# Reading a nanobody interface on a UPF0250 protein

The target is UPF0250 protein HMPREF9465_00657, from Betaproteobacteria: MNDNSKPQPDDLTPVMVFPMLNFPIKIMGLNQPEFPVAISELASGHFADFDKGTMTTALSKTGKYLALSIMVNAQSQEQLDNFYRALTAHPMVKVAL

The starting binder is a nanobody: QVQLQESGGGLVQAGGSLRLSCAAAGRTSINDKWGWFRQAPGKEREFVGTMFWDEFGAYYADSVKGRFIISRDNAKNTVYLQMNSLKPEDTAVYYCAASASEKDDDDDEFYWGQGTQVTVSS

Co-folded model of the target and the binder:
């Protein structure tokens, strides 16, 4: 019987406070040249001040996946929600954190 | 290198609650970002929510917003997913993931746990 439903004392439950400057987002997908371009374009459409120069890339150890790191300035929960919704729906995105 | 282990899965009736734990062993940092994902049979892995180690807070997928809560215990190096008002649609294997990007650009890999089964009966 699993009895893990009870809350634990002293747990931290973070609360988002906007505007959130330099909010880091990590996105992983297959290693293909279209992937960084697609994510840069998506971010530019959602964040008017997105600086694509903040994007960095890293290969997975096997080279099969490409991990992208971006920084965004999120002005509201709605703005951030819309971007994450677009990321999770994007066919090239395997993981977004 | 970070090693993640999920626990706390099981069988629960609809409307019930369950809390998952994700314990990390090895290096973690203030800039690590943590997330929960789930995968139902025959479906793609789905984002559940994410939490940044620092002051940024947590973000949730629409399907779980208001019902699931991500929290952490810094002393135990553990992240939790409190799942309330569970529905049969929440049935899945739940995975935690972490991104360790503090050092340099070459450390942008994702680390995954092995998963814990959650089954919600109607």
């Amino acid at each position: 019987m699993n009895d893990n439903s009870k809350p634990q004392p002293d747990d931290l439950t973070p609360v988002m406070v906007f505007p959130m400057l330099n909010f880091p987002i990590k996105i992983m997908g297959l290693n293909q040249p279209e992937f960084p371009v697609a994510i840069s374009e998506l971010a530019s459409g959602h964040f008017a001040d997105f600086d694509k120069g903040t994007m960095t890339t890293a290969l997975s150890k096997t080279g099969k996946y490409l991990a992208l790191s971006i920084m965004v300035n999120a002005q509201s929960q709605e703005q951030l929600d819309n971007f994450y919704r677009a990321l999770t729906a994007h066919p090239m995105v395997k993981v977004a954190l | 290198q970070v090693q993640l282990q999920e626990s706390g899965g099981g069988l629960v009736q609809a409307g019930g609650s369950l809390r998952l734990s994700c314990a990390a062993a090895g290096r973690t940092s203030i800039n690590d970002k943590w997330g929960w994902f789930r995968q139902a049979p025959g479906k793609e892995r789905e984002f559940v929510g994410t939490m940044f180690w620092d002051e940024f807070g947590a973000y949730y997928a629409d399907s779980v917003k208001g019902r699931f809560i991500i929290s952490r215990d810094n002393a135990k190096n553990t992240v939790y997913l409190q799942m309330n008002s569970l529905k049969p649609e929440d049935t899945a294997v739940y995975y935690c993931a972490a991104s360790a990007s503090e050092k340099d650009d070459d450390d942008d890999e994702f680390y995954w746990g092995q998963g814990t089964q959650v089954t919600v009966s109607s």

The site spans the target's strands and a helix. The binder's CDR3 covers strand residues including Lys26, Met28, Val95 and Leu97, and reaches the loop at Ser60 and Lys61. CDR1 meets target Pro24 and Leu97, while CDR2 and the framework lie against Tyr84 on the helix.

Every structure and binding effect described here is a computational prediction, not a measurement. Numbering is sequential along each chain and follows no antibody scheme. Each candidate is made from the running best and compared with it, and only improvements carry forward.

## Ala97→Val/Phe110→Glu

Q: In CDR3, Ala97 grazes target Leu97, while Phe110 rests on target Lys26, Ile27, Met28, Val95 and Leu97. What happens with valine and glutamate in their places?

A: Predicted affinity decreases, and no reliable pose emerges. A charge on this largely hydrophobic patch is probably costly, though either replacement could contribute.

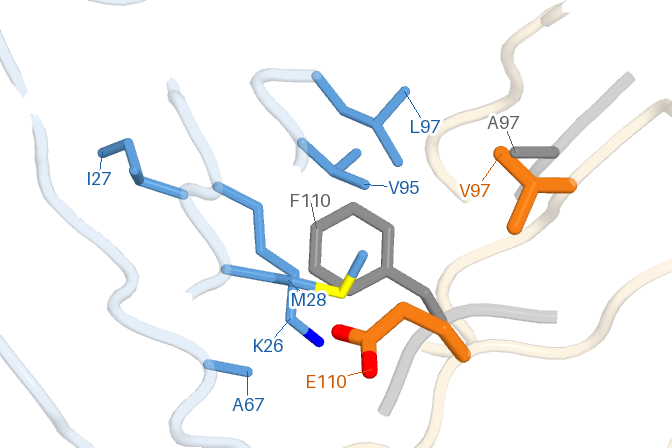
Ala97→Val/Phe110→Glu near target Met28, Val95 and Leu97, with old side chains gray, new ones orange and target residues blue. Only one of the repeated predictions is pictured each time, with dashes for its possible hydrogen bonds; only those that persist from model to model count as bonds in the text.

## Phe56→Ile

Q: Phe56 in CDR2 lies against target Met20, Phe23 and Pro24. How does a smaller, branched side chain fare?

A: Predicted affinity increases, making this the running best. The binder shifts, and Ile56 meets target Pro14, Val15 and Met16, a nonpolar stretch that plausibly suits its shape.

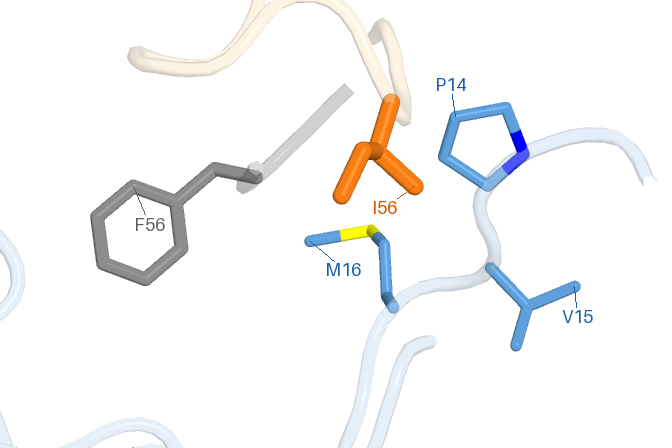
Phe56→Ile by target Pro14, Val15 and Met16, with the old binder overlaid on the new pose.

## Gly57→Asn/Asp108→Tyr

Q: CDR2's Gly57 brushes target Met16, and CDR3's Asp108 touches target Lys61 and hydrogen-bonds to its backbone. What does enlarging both do?

A: Predicted affinity holds about level, so neither is kept. In a shifted pose, Asn57 grazes target Val17 and Tyr108 rests on target Ala67. Gains and losses across the interface may cancel.

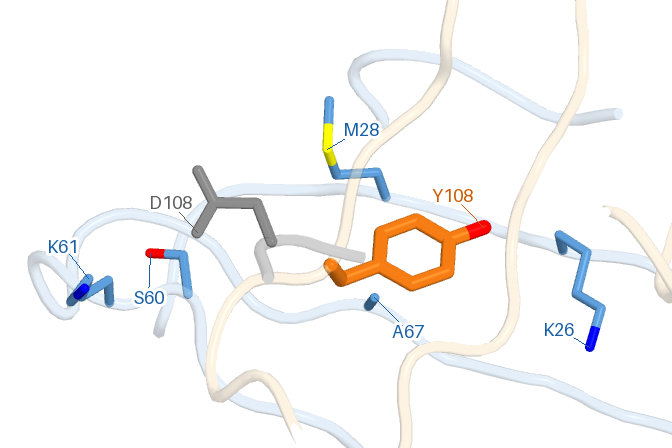
Asp108→Tyr with target Lys26, Lys61 and Ala67.

## Lys33→Asn

Q: Lys33 in CDR1 hydrogen-bonds to the target's Pro24 backbone and lies against its Lys26 and Leu97. What does a shorter, neutral amide do here?

A: It decreases predicted affinity. Asn33 keeps the Pro24 bond and adds bonds to target Tyr84 and the Leu97 backbone, but leaves Lys26. Lysine's reach or charge may matter more than extra hydrogen bonds.

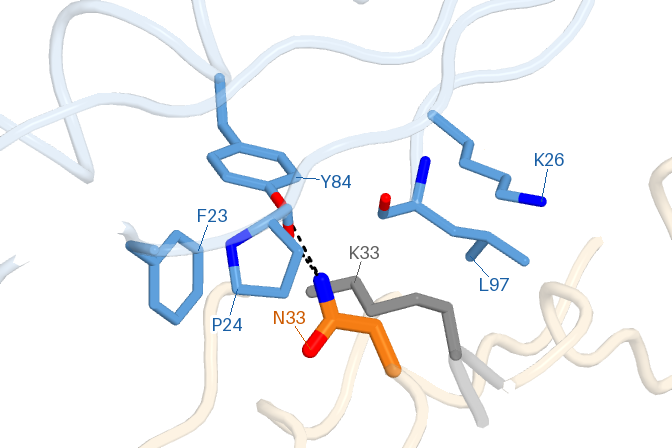
Lys33→Asn among target Pro24, Lys26, Tyr84 and Leu97.

## Asp54→Asn

Q: Asp54 in CDR2 has no lasting contact with the target. Does removing its charge matter?

A: Predicted affinity is essentially unchanged. Asn54 also stays clear of the target, which probably explains the tolerance, although binder Phe110 loses contact with target Ile27.

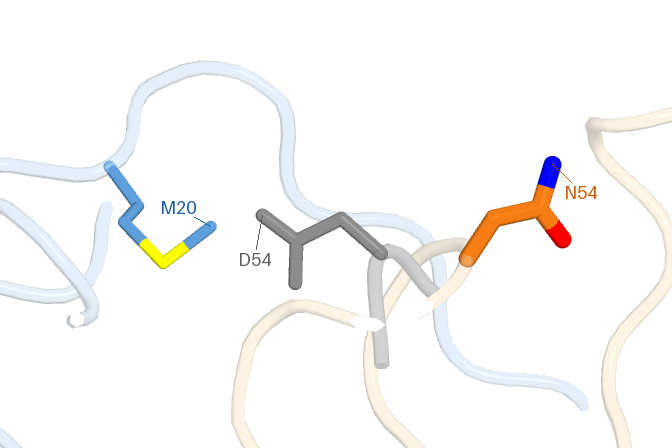
Asp54→Asn near target Met20.

## Ile56→Val

Q: Binder Ile56 sits on target Pro14, Val15 and Met16. What follows from trimming one carbon?

A: There is little change in predicted affinity, and isoleucine stays. Val56 keeps the same partners, and binder Trp53 gains target Phe23. Either branched side chain seems to fit.

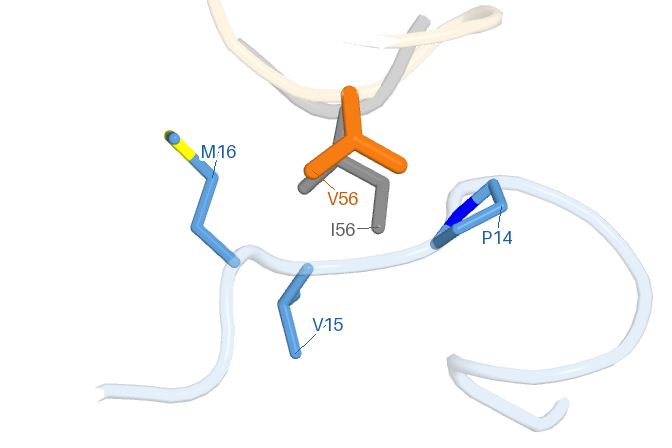
Ile56→Val against target Pro14, Val15 and Met16.

## Asp106→Pro

Q: Asp106 in CDR3 has no persistent target partner. What is the effect of proline?

A: Predicted affinity decreases. Pro106 has no partner either; binder Glu109 leaves target Ala67, while binder Lys33 gains a bond to target Tyr84. Aspartate may support the loop's shape or charge balance.

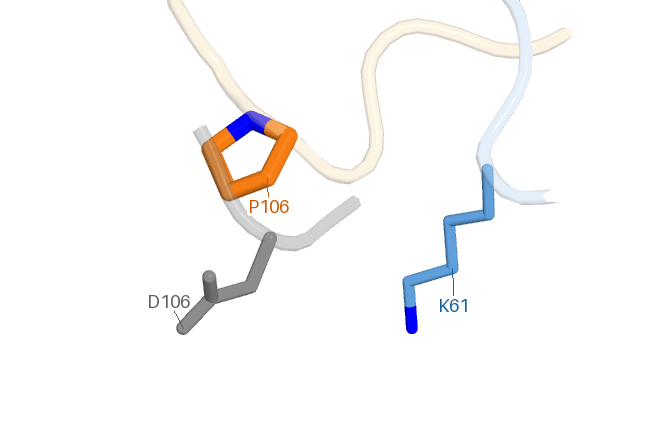
Asp106→Pro near target Lys61.

## Lys33→Trp

Q: Binder Lys33 bonds to the target's Pro24 backbone and touches its Lys26 and Leu97. How does a broad aromatic ring compare?

A: Predicted affinity decreases sharply, with no dependable pose. Tryptophan is probably too bulky for a place occupied by a slender, charged chain.

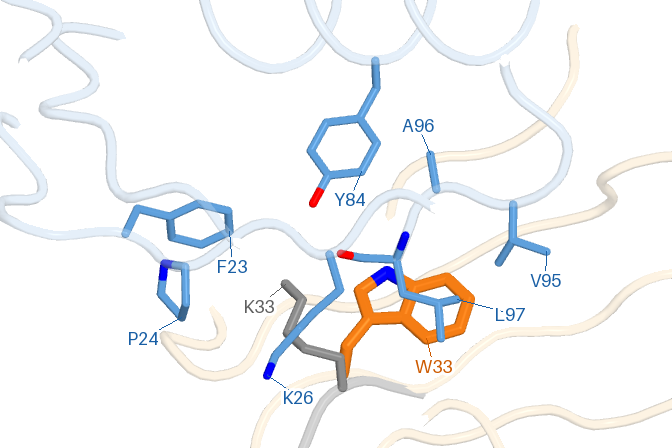
Lys33→Trp overlaid on the earlier pose, among target Pro24, Tyr84 and Leu97.

## Asp107→Ile

Q: Asp107 in CDR3 only skims target Lys61. What happens when it becomes hydrophobic?

A: Predicted affinity increases, and the replacement joins the running best. The pose shifts as Ile107 settles on target Leu59, and binder Met51 and Phe52 reach target Pro14 and Pro24, respectively. The new nonpolar packing likely outweighs the contacts lost elsewhere.

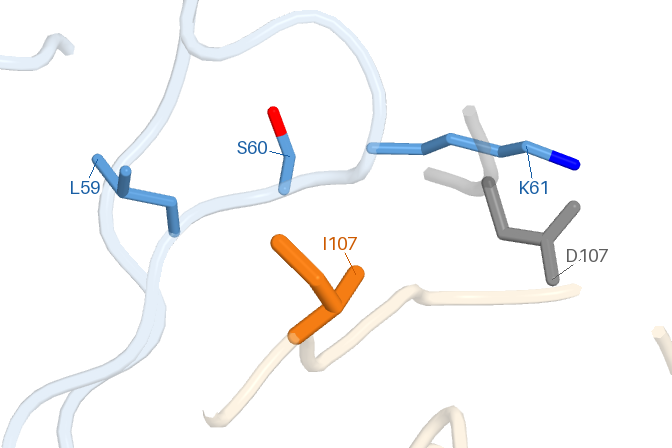
Asp107→Ile by target Leu59, Ser60 and Lys61, with the old binder overlaid on the new pose.

## Trp34→Leu/Ile107→Val

Q: CDR1's Trp34 grazes target Leu97, and binder Ile107 rests on target Leu59. What if both shrink?

A: The pair decreases predicted affinity. Leu34 still grazes Leu97, while Val107 meets target Lys61 instead of Leu59. That exchange may be the cost, or losing tryptophan may unsettle the nanobody.

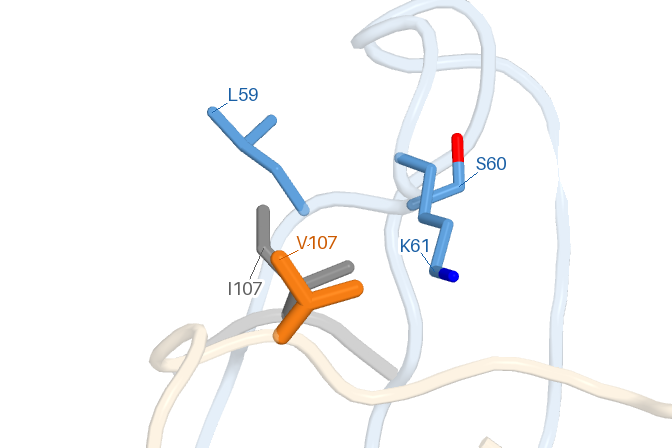
Ile107→Val beside target Leu59, Ser60 and Lys61.

## Lys33→Asn alongside Ile107

Q: Binder Lys33 now bonds to the backbones of target Pro24 and Leu97, still touching target Lys26. How does asparagine fare in this setting?

A: The decrease in predicted affinity is large. Asn33 again gains target Tyr84 and loses Lys26, and the pose shifts, costing CDR2 contacts with target Pro14 and Pro24. Lysine may help position the binder.

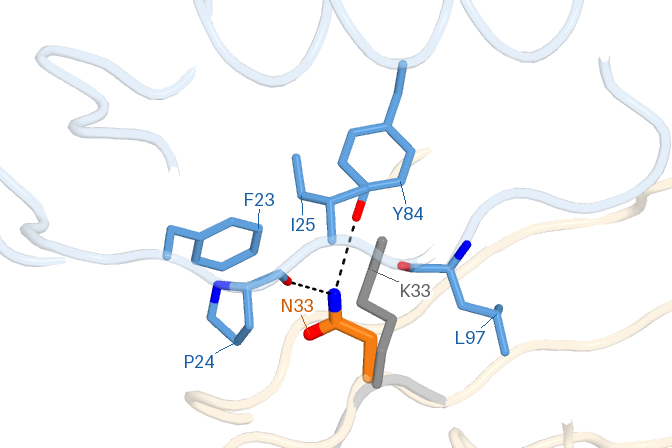
Lys33→Asn by target Pro24, Tyr84 and Leu97, with the old binder overlaid on the new pose.

## Ile107→Met/Asp108→Trp

Q: Binder Ile107 touches target Leu59. Its neighbour Asp108 forms a salt bridge with target Lys26, lies on Ala58 and Ala67, and pairs backbones with Leu59. What do methionine and tryptophan bring?

A: Predicted affinity decreases. Met107 has no stable contact, and Trp108 retains only target Ala67. Lost packing and lost polar bonds could each contribute.

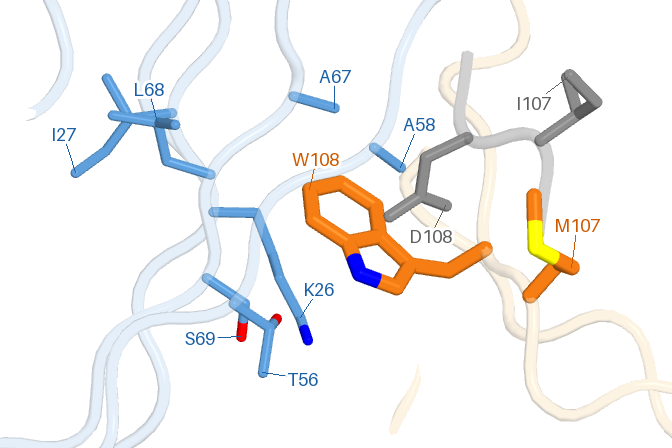
Ile107→Met/Asp108→Trp near target Lys26, Ala58 and Ala67.

## Gly35→Trp/Gly57→Asp

Q: CDR1's Gly35 lightly touches target Leu97, and CDR2's Gly57 skims target Pro14 and Val15. What comes of giving both side chains?

A: Predicted affinity decreases steeply, and the complex cannot be placed with confidence. Crowding by tryptophan is plausible, but its effect cannot be separated from aspartate's.

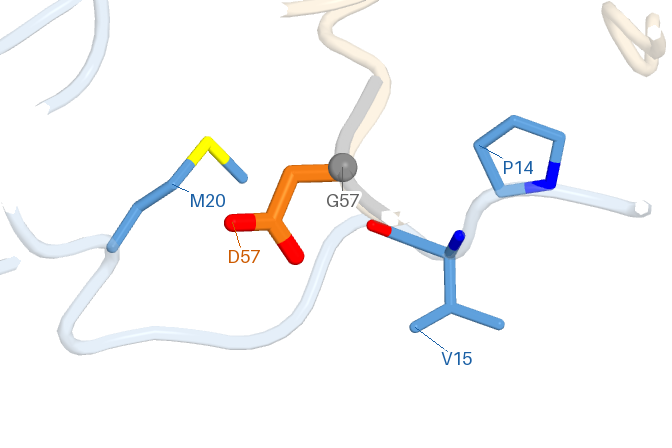
Gly57→Asp overlaid on the earlier pose, near target Pro14, Val15 and Met20.

## Glu109→Asp

Q: Glu109 in CDR3 hydrogen-bonds to the backbone of target Lys61. What happens with the same charge on a shorter chain?

A: A large decrease in predicted affinity follows. Asp109 keeps the bond and touches target Ser60, but the pose shifts and binder Ala58 loses target Pro14 and Val15. In this setting, the shorter reach may pull CDR2 out of place.

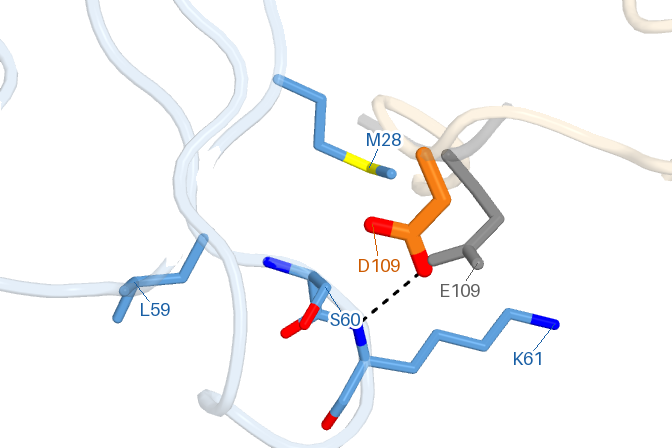
Glu109→Asp beside target Leu59, Ser60 and Lys61.

## Glu109→Tyr

Q: What if binder Glu109, with its bond to the target's Lys61 backbone, becomes aromatic instead?

A: Predicted affinity decreases greatly, leaving no trustworthy pose. A bulky phenol probably cannot stand in for a carboxylate at this loop.

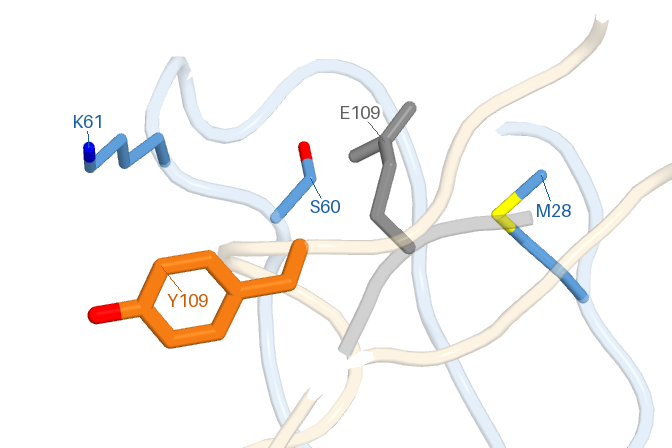
Glu109→Tyr with target Met28, Ser60 and Lys61.

## Ser99→Ile/Asp108→Asn

Q: In CDR3, Ser99 touches target Lys26, and Asp108 forms a salt bridge with that same lysine. What results from making the first hydrophobic and the second neutral?

A: Predicted affinity increases greatly, and both replacements enter the running best. In a shifted pose, Ile99 spreads over target Lys26, Met28, Val95 and Leu97. Asn108 hydrogen-bonds to Lys26 and keeps aspartate's other contacts, while binder Tyr59 gains target Met16 and Gln77. Fuller coverage of the hydrophobic patch is a likely reason, but neither replacement can be credited alone.

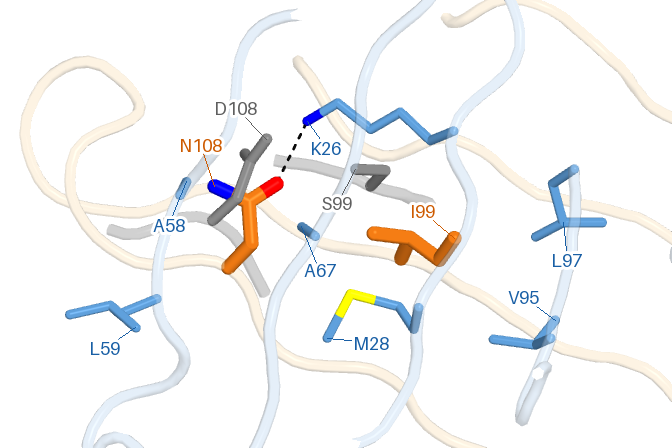
Ser99→Ile/Asp108→Asn against target Lys26, Met28, Leu59, Val95 and Leu97.

## Asp106→Thr

Q: Binder Asp106 now brushes target Ala58 and Leu59. How does a small, neutral threonine do?

A: It sharply decreases predicted affinity. Thr106 brushes the same residues, so local contacts offer no explanation. Binder Phe37, Tyr59 and Trp112 lose interactions with target Thr88, Gln77 and Lys94, respectively, again suggesting an indirect role for aspartate.

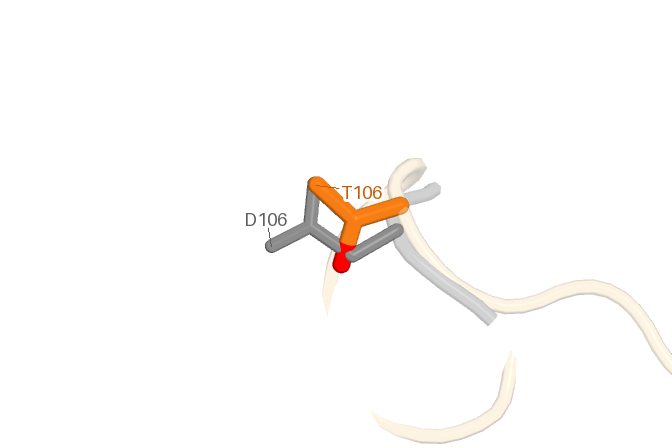
Asp106→Thr, with no target residue near enough to draw.

## Ala97→Val

Q: Binder Ala97 just reaches target Val95 and Leu97. What does valine do on its own?

A: Predicted affinity decreases. Val97 presses on both residues, but binder Trp112 loses its bond to the target's Lys94 backbone. The added bulk may disturb the neighbouring fit.

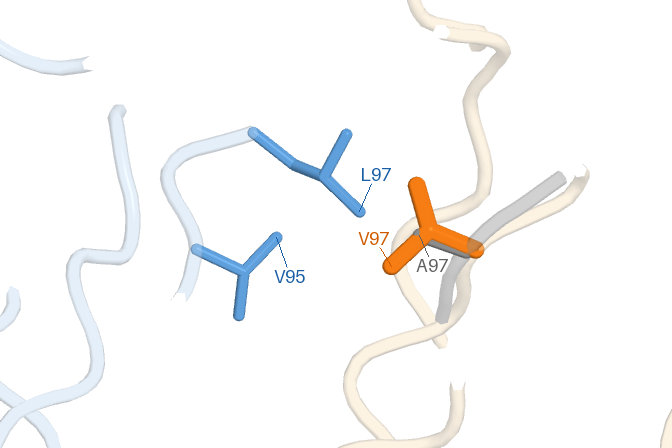
Ala97→Val facing target Val95 and Leu97.

## Glu109→Asp alongside Ile99 and Asn108

Q: Binder Glu109 now lies against target Ser60 and Lys61, still bonding to the latter's backbone. What does shortening it do here?

A: Predicted affinity stays about the same, and glutamate remains. Asp109 keeps the bond and the Ser60 contact. The altered CDR3 may accommodate a replacement that was costly before.

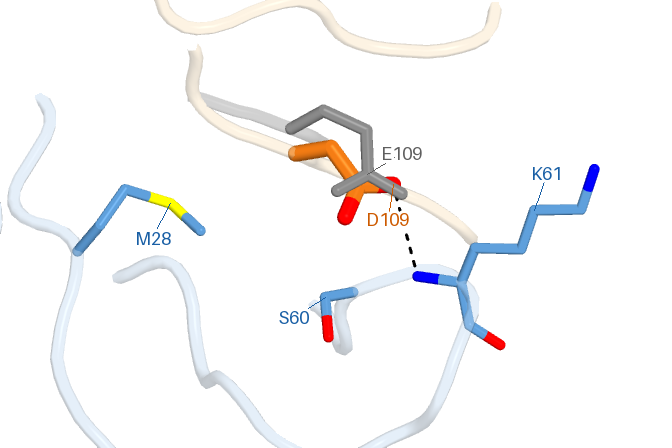
Glu109→Asp near target Met28, Ser60 and Lys61.

## Phe56→Ile/Ser99→Ile/Asp107→Ile/Asp108→Asn

The overall best carries these four replacements, with a confidently modelled interface and a large increase in predicted affinity over the start.

Its sequence is: QVQLQESGGGLVQAGGSLRLSCAAAGRTSINDKWGWFRQAPGKEREFVGTMFWDEIGAYYADSVKGRFIISRDNAKNTVYLQMNSLKPEDTAVYYCAAIASEKDDDINEFYWGQGTQVTVSS

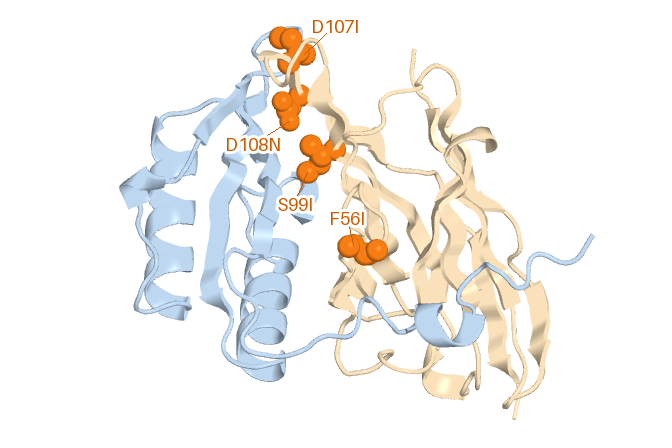
The whole final complex, with the target pale blue, the binder pale orange and the replaced side chains as orange spheres.

## What this target wants from a binder

The predictions favor hydrophobic cover for target Met28, Val95 and Leu97, shared among binder Phe37, Ile99, Phe110 and Trp112. On the target's helix, binder Phe47 and Tyr59 meet Tyr84, and Tyr59 hydrogen-bonds to target Gln77 and Asp81.

In CDR3, they favor isoleucine at 107, a compact polar residue at 108 facing target Lys26 (asparagine, when paired with Ile99), and a carboxylate at 109 for the target's Lys61 backbone, with glutamate the safer choice. Binder position 33 prefers lysine to asparagine or tryptophan. Position 56 accepts isoleucine or valine, although it is not a main contact in the final pose.

The predictions argue against enlarging binder Ala97 or trading Asp106 for proline or threonine, slight as their contacts are. Charge at 110 and bulk at 35 also look risky, though each appears only in a paired candidate.